Scientist: The target is a DUF86 domain-containing protein from Gammaproteobacteria: MDRFGDNYQESILEHVKQCLEELEELQAISTSRTWTRLEYRAAERLLHILIEAAIGYAKQRVKKTAVAIPSDAYQAFEKLVDLNILNAQELVTWKKIIGLRNVLVHDYLNLNRELIKSIIDKQDYKVIADFFAKA

The starting design is an 87-residue minibinder: QLEEELDDEEFQEFQRELIRESKDVLDVAFIFDDPEFVRRFRRRFARAVRSGGDEEAIEELLELLRERGAEDDFEEVLRRFFRRRRQ

Structure prediction before any mutation:
Amino acid sequence: MDRFGDNYQESILEHVKQCLEELEELQAISTSRTWTRLEYRAAERLLHILIEAAIGYAKQRVKKTAVAIPSDAYQAFEKLVDLNILNAQELVTWKKIIGLRNVLVHDYLNLNRELIKSIIDKQDYKVIADFFAKA
Amino acid sequence: QLEEELDDEEFQEFQRELIRESKDVLDVAFIFDDPEFVRRFRRRFARAVRSGGDEEAIEELLELLRERGAEDDFEEVLRRFFRRRRQ
């Protein structure tokens, strides 16, 4: 049954692949020189897109296997634990990633550039890529 | 208005130091993802800056970090930040 749920999943995975390829390119640039302002903005947008895609993917997975649609991002990941798709330690990590999304959206730190560069340099976004590869 | 801008600059410097020194930078994002917590922390932080790093003001900030679940390295960074400012 290839309903729009399956089409949604395929579309998300293709988009995620493109985001990851661009993030890898930005990381490669970072090893040889300082990013330009535009490159920092691209990294920020790519991380935000990647996180939102993971949240949407989690909600879609829960929708397919549960009665209720999750009301927020954290609840989606909690339900994946209930379904034995994630473990408790992974949930802790996703709580932190949702925190990153909130910081990026609301500009609480006004230091998104340093945060983003650290995440890209340390490849902390790889946990998000792993979610798509195994989920 | 000018005092708010200076307070914001000091807070941003602290945040940069947290990001630089933290073992897990996602913890920085997690601790500061709640706007009500951020408002409370910034207010107490500004008080600490204006008092020249008064020990009571610093201890109030440390209690907020502990209440939020911050790791010990956050407290170390906070104490080091105000130690440098007292010079």

How does it sit?

Colleague: Binder helix 1 lies against target L109, L111, E114 and L115. Helix 2 covers target K95, K96, G99 and L100, and helix 3 reaches Y108. Every structure and binding outcome here is computed, not measured.

Scientist: The first candidate is R16->L. Binder R16 rests against target L111 and E114. Is that likely to harm binding?

Colleague: No, it's likely neutral, so the starting design remains the baseline. Leucine loses L111 but still touches E114, suggesting the positive charge matters little at this stage.

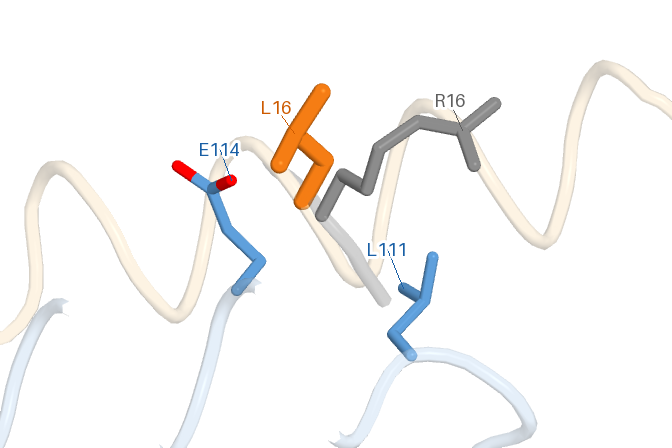
R16->L near target L111 and E114, with the old side chain gray, the new one orange and target residues blue. These views use one predicted model apiece and draw its polar contacts as dashes; the description keeps to bonds found in a majority of the models.

Scientist: Next come I19->D, L26->M and V28->T. Binder I19 contacts target E114 and L115, L26 contacts K96 and L100, and V28 grazes L109. Might this candidate bind more poorly?

Colleague: Yes, much poorer binding is expected, and no reliable pose emerges. Aspartate between a leucine and an acidic glutamate is a plausible culprit, but the mutations can't be separated.

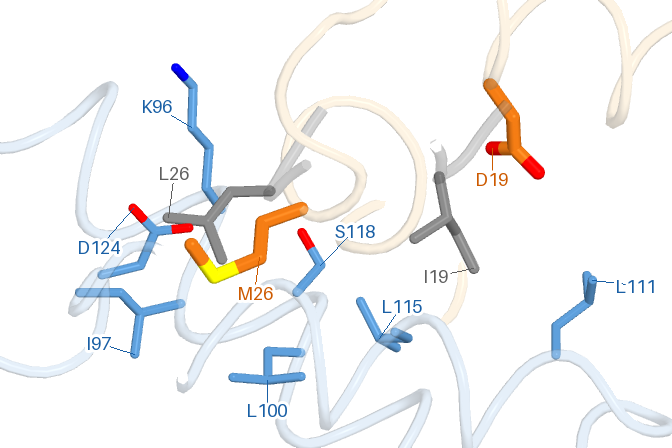
L26->M and I19->D, with target K96, L100, L111 and L115.

Scientist: Take R16->V, L26->M and A29->R. Binder R16 touches target L111 and E114, L26 touches K96, and both L26 and A29 meet L100. If I only want improved binding, does this qualify?

Colleague: It doesn't; predicted binding drops sharply, and the placement becomes uncertain. Arginine may be too large and charged for alanine's spot against L100, though either companion mutation could contribute.

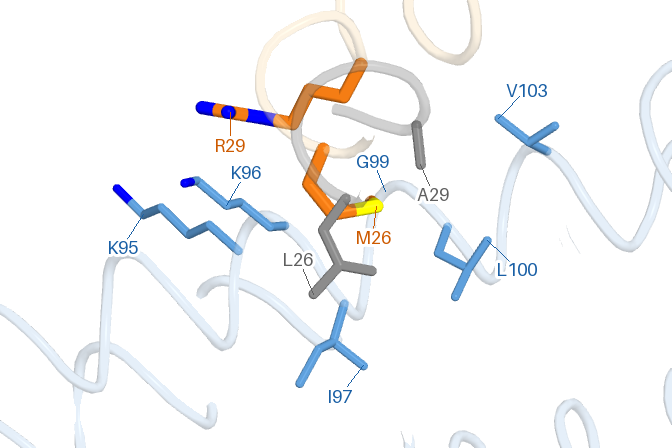
L26->M and A29->R, with target K96, G99, L100 and V103.

Scientist: Do F30->D and F32->L represent an improvement? Binder F30 lies on target K95 and K96, and F32 on L109.

Colleague: Yes, a predicted improvement, and this becomes the baseline. D30 forms a salt bridge with K95 while still touching K96, and L32 settles on L111. The binder's backbone gains hydrogen bonds, from I19 to target S118 and K122 and from R20 to K122, although binder D24 loses its salt bridge to K96. Charge pairing and a smaller hydrophobic side chain may both help it reseat.

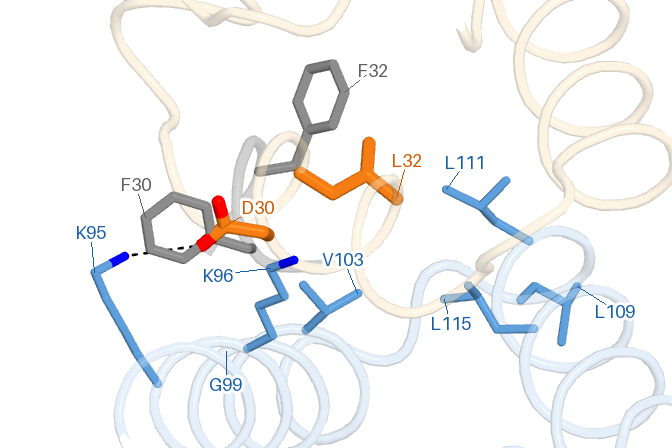
F30->D and F32->L, with target K95, K96, L109 and L111.

Scientist: Binder R16 now touches target E114, and D24 sits near the similarly charged target D124. Where does R16->A with D24->E land relative to the baseline?

Colleague: Far below it in the predictions, with no dependable pose. Alanine may be too short to reach E114, and glutamate could bring its charge closer to D124. Neither can be blamed alone.

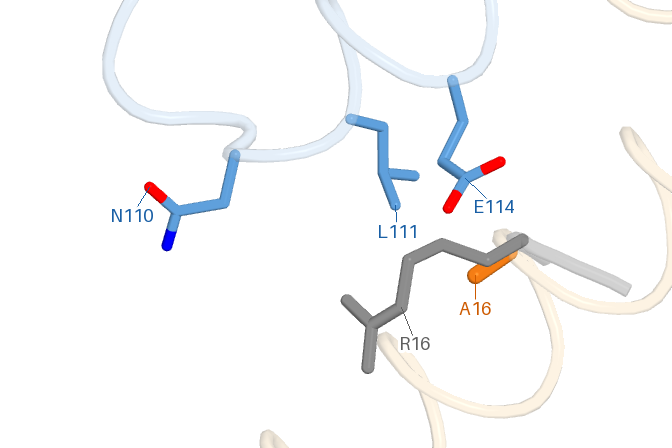
R16->A beside target N110, L111 and E114.

Scientist: Binder D27 makes a salt bridge with target K96. What's the predicted effect of D27->K?

Colleague: Negative, and strongly so. The binder has no convincing placement, probably because an attraction to K96 becomes a repulsion between lysines.

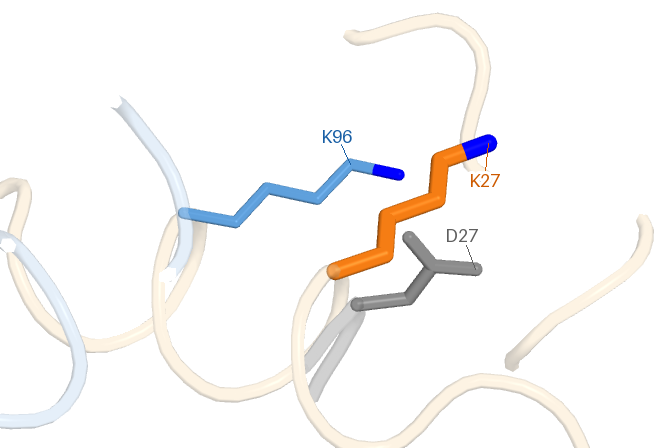
D27->K beside target K96.

Scientist: Binder D33 touches target G99 and N102, hydrogen bonding to the latter. Is D33->S likely to be harmful?

Colleague: Yes, likely harmful. Serine keeps only G99, apparently too short for N102. The backbone hydrogen bonds to target S118 and K122 also disappear, and regaining binder D24's salt bridge to K96 doesn't compensate.

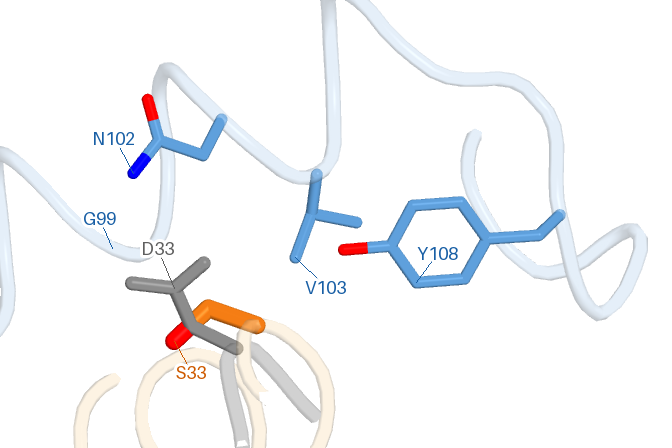
D33->S near target G99, N102, V103 and Y108.

Scientist: Binder E71 is in a loop, with no consistent target contact. Would you expect E71->S to bind more poorly?

Colleague: No, it should bind better by the predictions, so it joins the baseline. Serine makes no lasting contact either, so the contacts don't explain the gain.

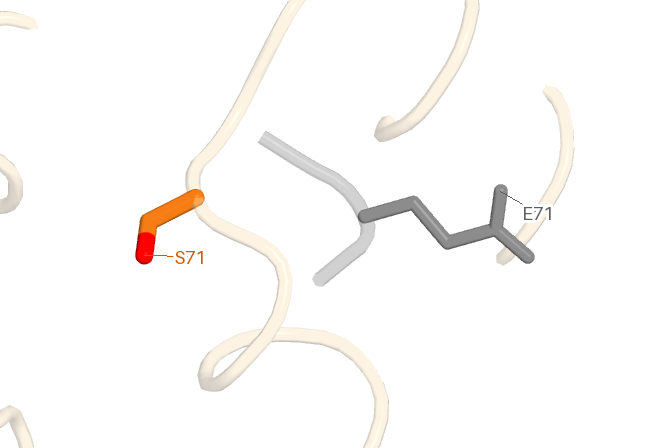
E71->S, with the old binder laid onto the new pose and no target residue close enough to draw.

Scientist: Binder V25 nestles against target S118, I119 and K122, and its backbone hydrogen bonds to D124. Does V25->R make the cut as a better binder?

Colleague: It doesn't; predicted binding falls steeply. Arginine reaches L115 and forms a salt bridge with D124, but sits near the positive K122. Binder I19 and S22 lose their backbone hydrogen bonds to the target. A long polar side chain probably disturbs a snug fit.

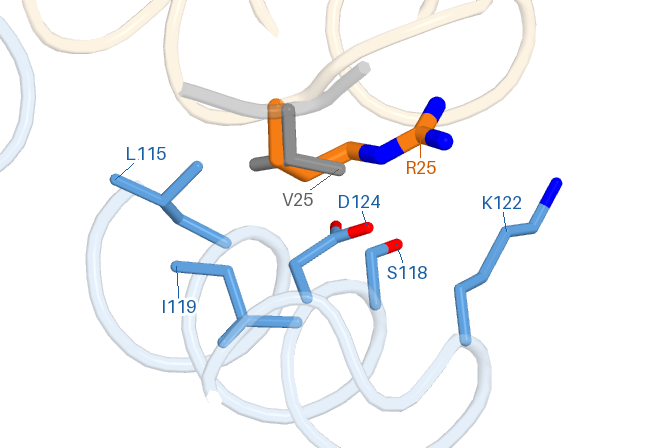
V25->R among target L115, S118, I119, K122 and D124.

Scientist: What about L26->M with L32->F, which restores the original phenylalanine? Binder L26 contacts target K96, I97 and L100, and L32 contacts V103 and L111. Is that an improvement?

Colleague: No, a large predicted regression, without a trustworthy pose. The ring may no longer fit the reseated interface. L26->M has also appeared in three candidates that fare badly, which makes it suspect, but it never appears alone.

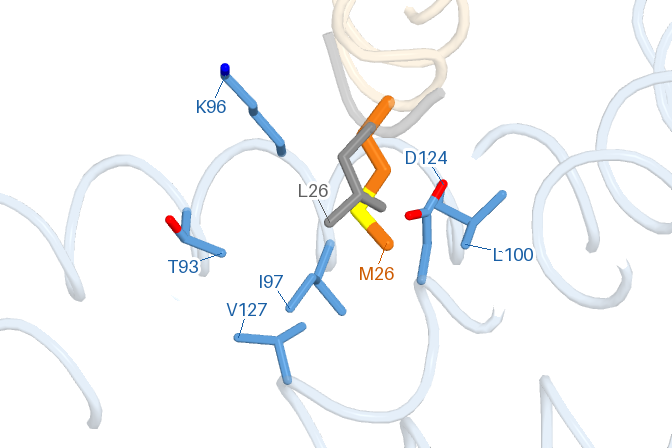
L26->M among target T93, K96, I97, L100 and V127.

Scientist: Back to binder V25, against target S118, I119 and K122. Where does V25->Q land?

Colleague: Far below the baseline, as modelled. Glutamine hydrogen bonds to S118, but binder I19 loses its backbone bond to that residue, and R20 loses its salt bridge to target E114. Since uncharged glutamine suffers as arginine does, length and polarity are likelier problems than charge alone.

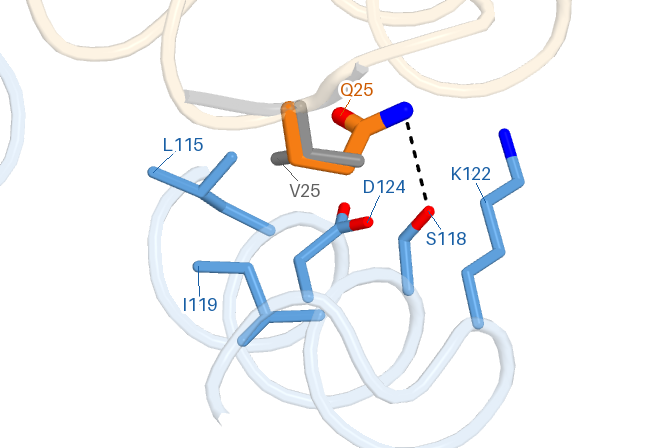
V25->Q among target L115, S118, I119, K122 and D124.

Scientist: D33->S comes up again, now with S71 in place. Binder D33 still touches target G99 and hydrogen bonds to N102. What's the expected effect?

Colleague: Negative. Again N102 is lost, along with binder I19's backbone bonds to S118 and K122. The repeat suggests that D33 helps position the wider interface.

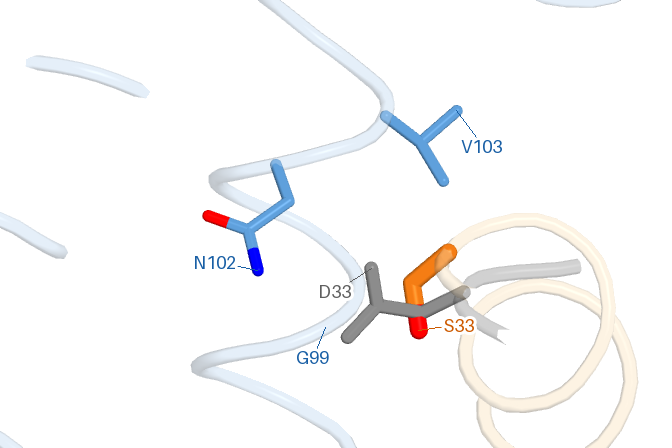
D33->S beside target G99, N102 and V103.

Scientist: Binder E21, in helix 1, only brushes target K122. Is E21->W likely to hurt binding?

Colleague: Yes, it's likely harmful. Tryptophan finds no stable contact, and neighboring R20 stops packing against target E114. The ring presumably has nothing to bury itself against.

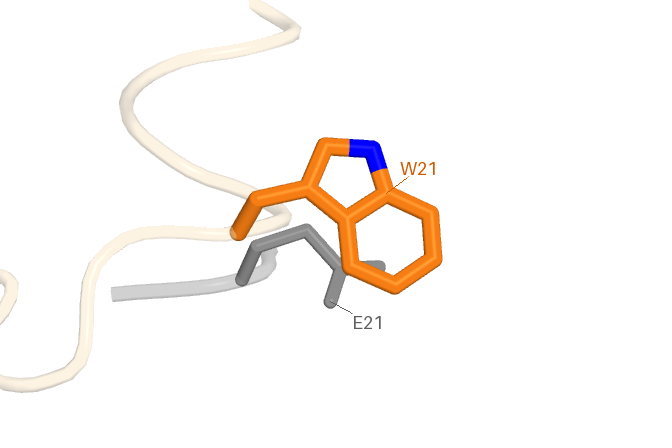
E21->W, with no target residue close enough to draw.

Scientist: Binder Q15 rests on target L111. Might Q15->F bind more poorly?

Colleague: No, better binding is predicted, and it becomes the baseline. Phenylalanine stays on L111, where a nonpolar ring probably suits leucine better than an amide does. Binder F11 and Q12 gain contact with target L109, and R16 takes over from R20 in pairing with E114.

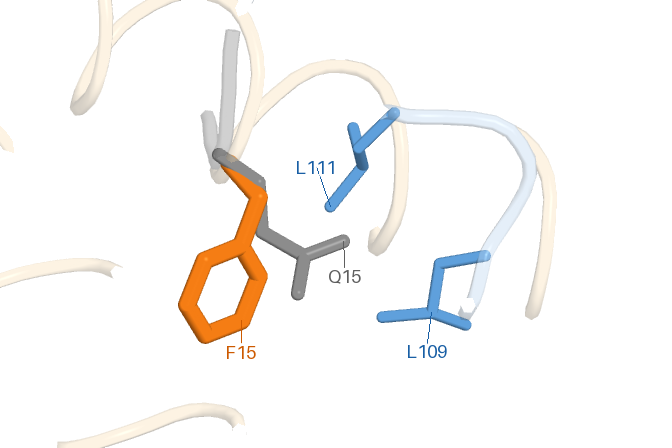
Q15->F beside target L109 and L111.

Scientist: Now D8->L, D27->M and P35->K. Binder D27 pairs with target K96, while D8 and P35 have no regular contact. Does this qualify as a gain?

Colleague: It qualifies; predicted binding rises, and all three enter the baseline. M27 lies against K96, L8 skims L109, and K35 skims Y108. Binder D24 regains its K96 salt bridge and no longer sits close to D124, though L26 loses L100. Position 27 evidently needn't be acidic, perhaps because D24 supplies the charge, but no single mutation can take the credit.

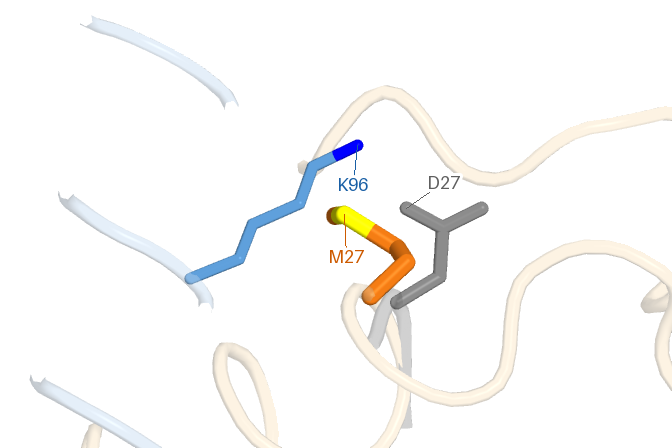
D27->M beside target K96.

Scientist: Consider F11->L, I19->F and R20->L. Binder F11 touches target L109, and I19 touches L111, E114 and L115. I19's backbone bonds to S118 and K122, and R20's to K122. Is this an improvement?

Colleague: No, a predicted regression, so the baseline stays. Those contacts all persist, and binder Q12 and R16 even gain L111. The contacts leave the drop unexplained.

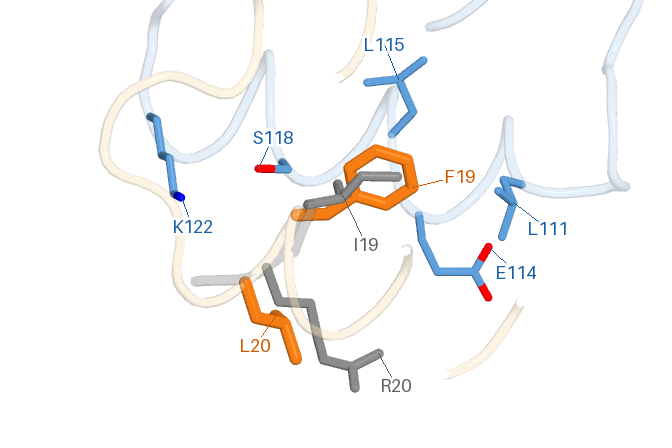
I19->F and R20->L, with target L111, E114, L115, S118 and K122.

Scientist: Which design is best overall?

Colleague: The one carrying D8->L, Q15->F, D27->M, F30->D, F32->L, P35->K and E71->S. It is predicted to bind far better than the start, with a confidently modelled interface.

Its sequence is: QLEEELDLEEFQEFFRELIRESKDVLMVADILDDKEFVRRFRRRFARAVRSGGDEEAIEELLELLRERGASDDFEEVLRRFFRRRRQ

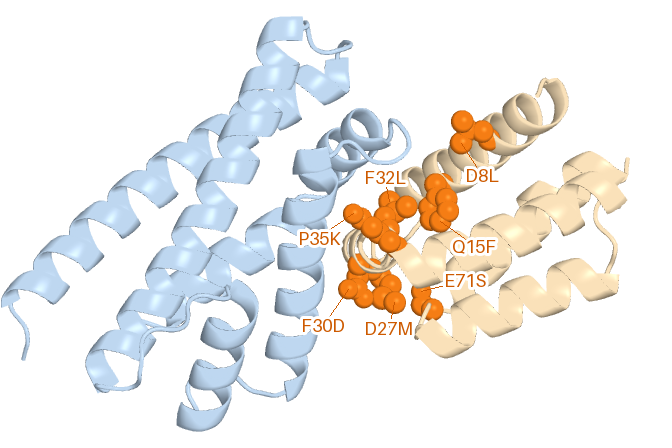
The final complex, with the target pale blue, the binder pale orange and side chains that differ from the start as orange spheres.

Scientist: So what does this target want from a binder?

Colleague: The predictions favor hydrophobic cover for target L109, L111 and L115, supplied by binder F11, F15, I19 and L32. They favor compact valine at binder 25 against S118, I119 and K122, with backbone hydrogen bonds from I19, R20 and S22 alongside. The best design also keeps L26 against I97 and I119, and small A29 against L100.

Around that core, they favor matched polar partners: binder D30 for target K95, D24 for K96, R16 for E114, and D33 for N102. Nonpolar M27 is acceptable beside K96.

They argue against lysine at binder 27, long polar side chains at 25, serine at 33 and tryptophan at 21. Aspartate at 19, methionine at 26 and arginine at 29 are doubtful too, though they appear only in combinations.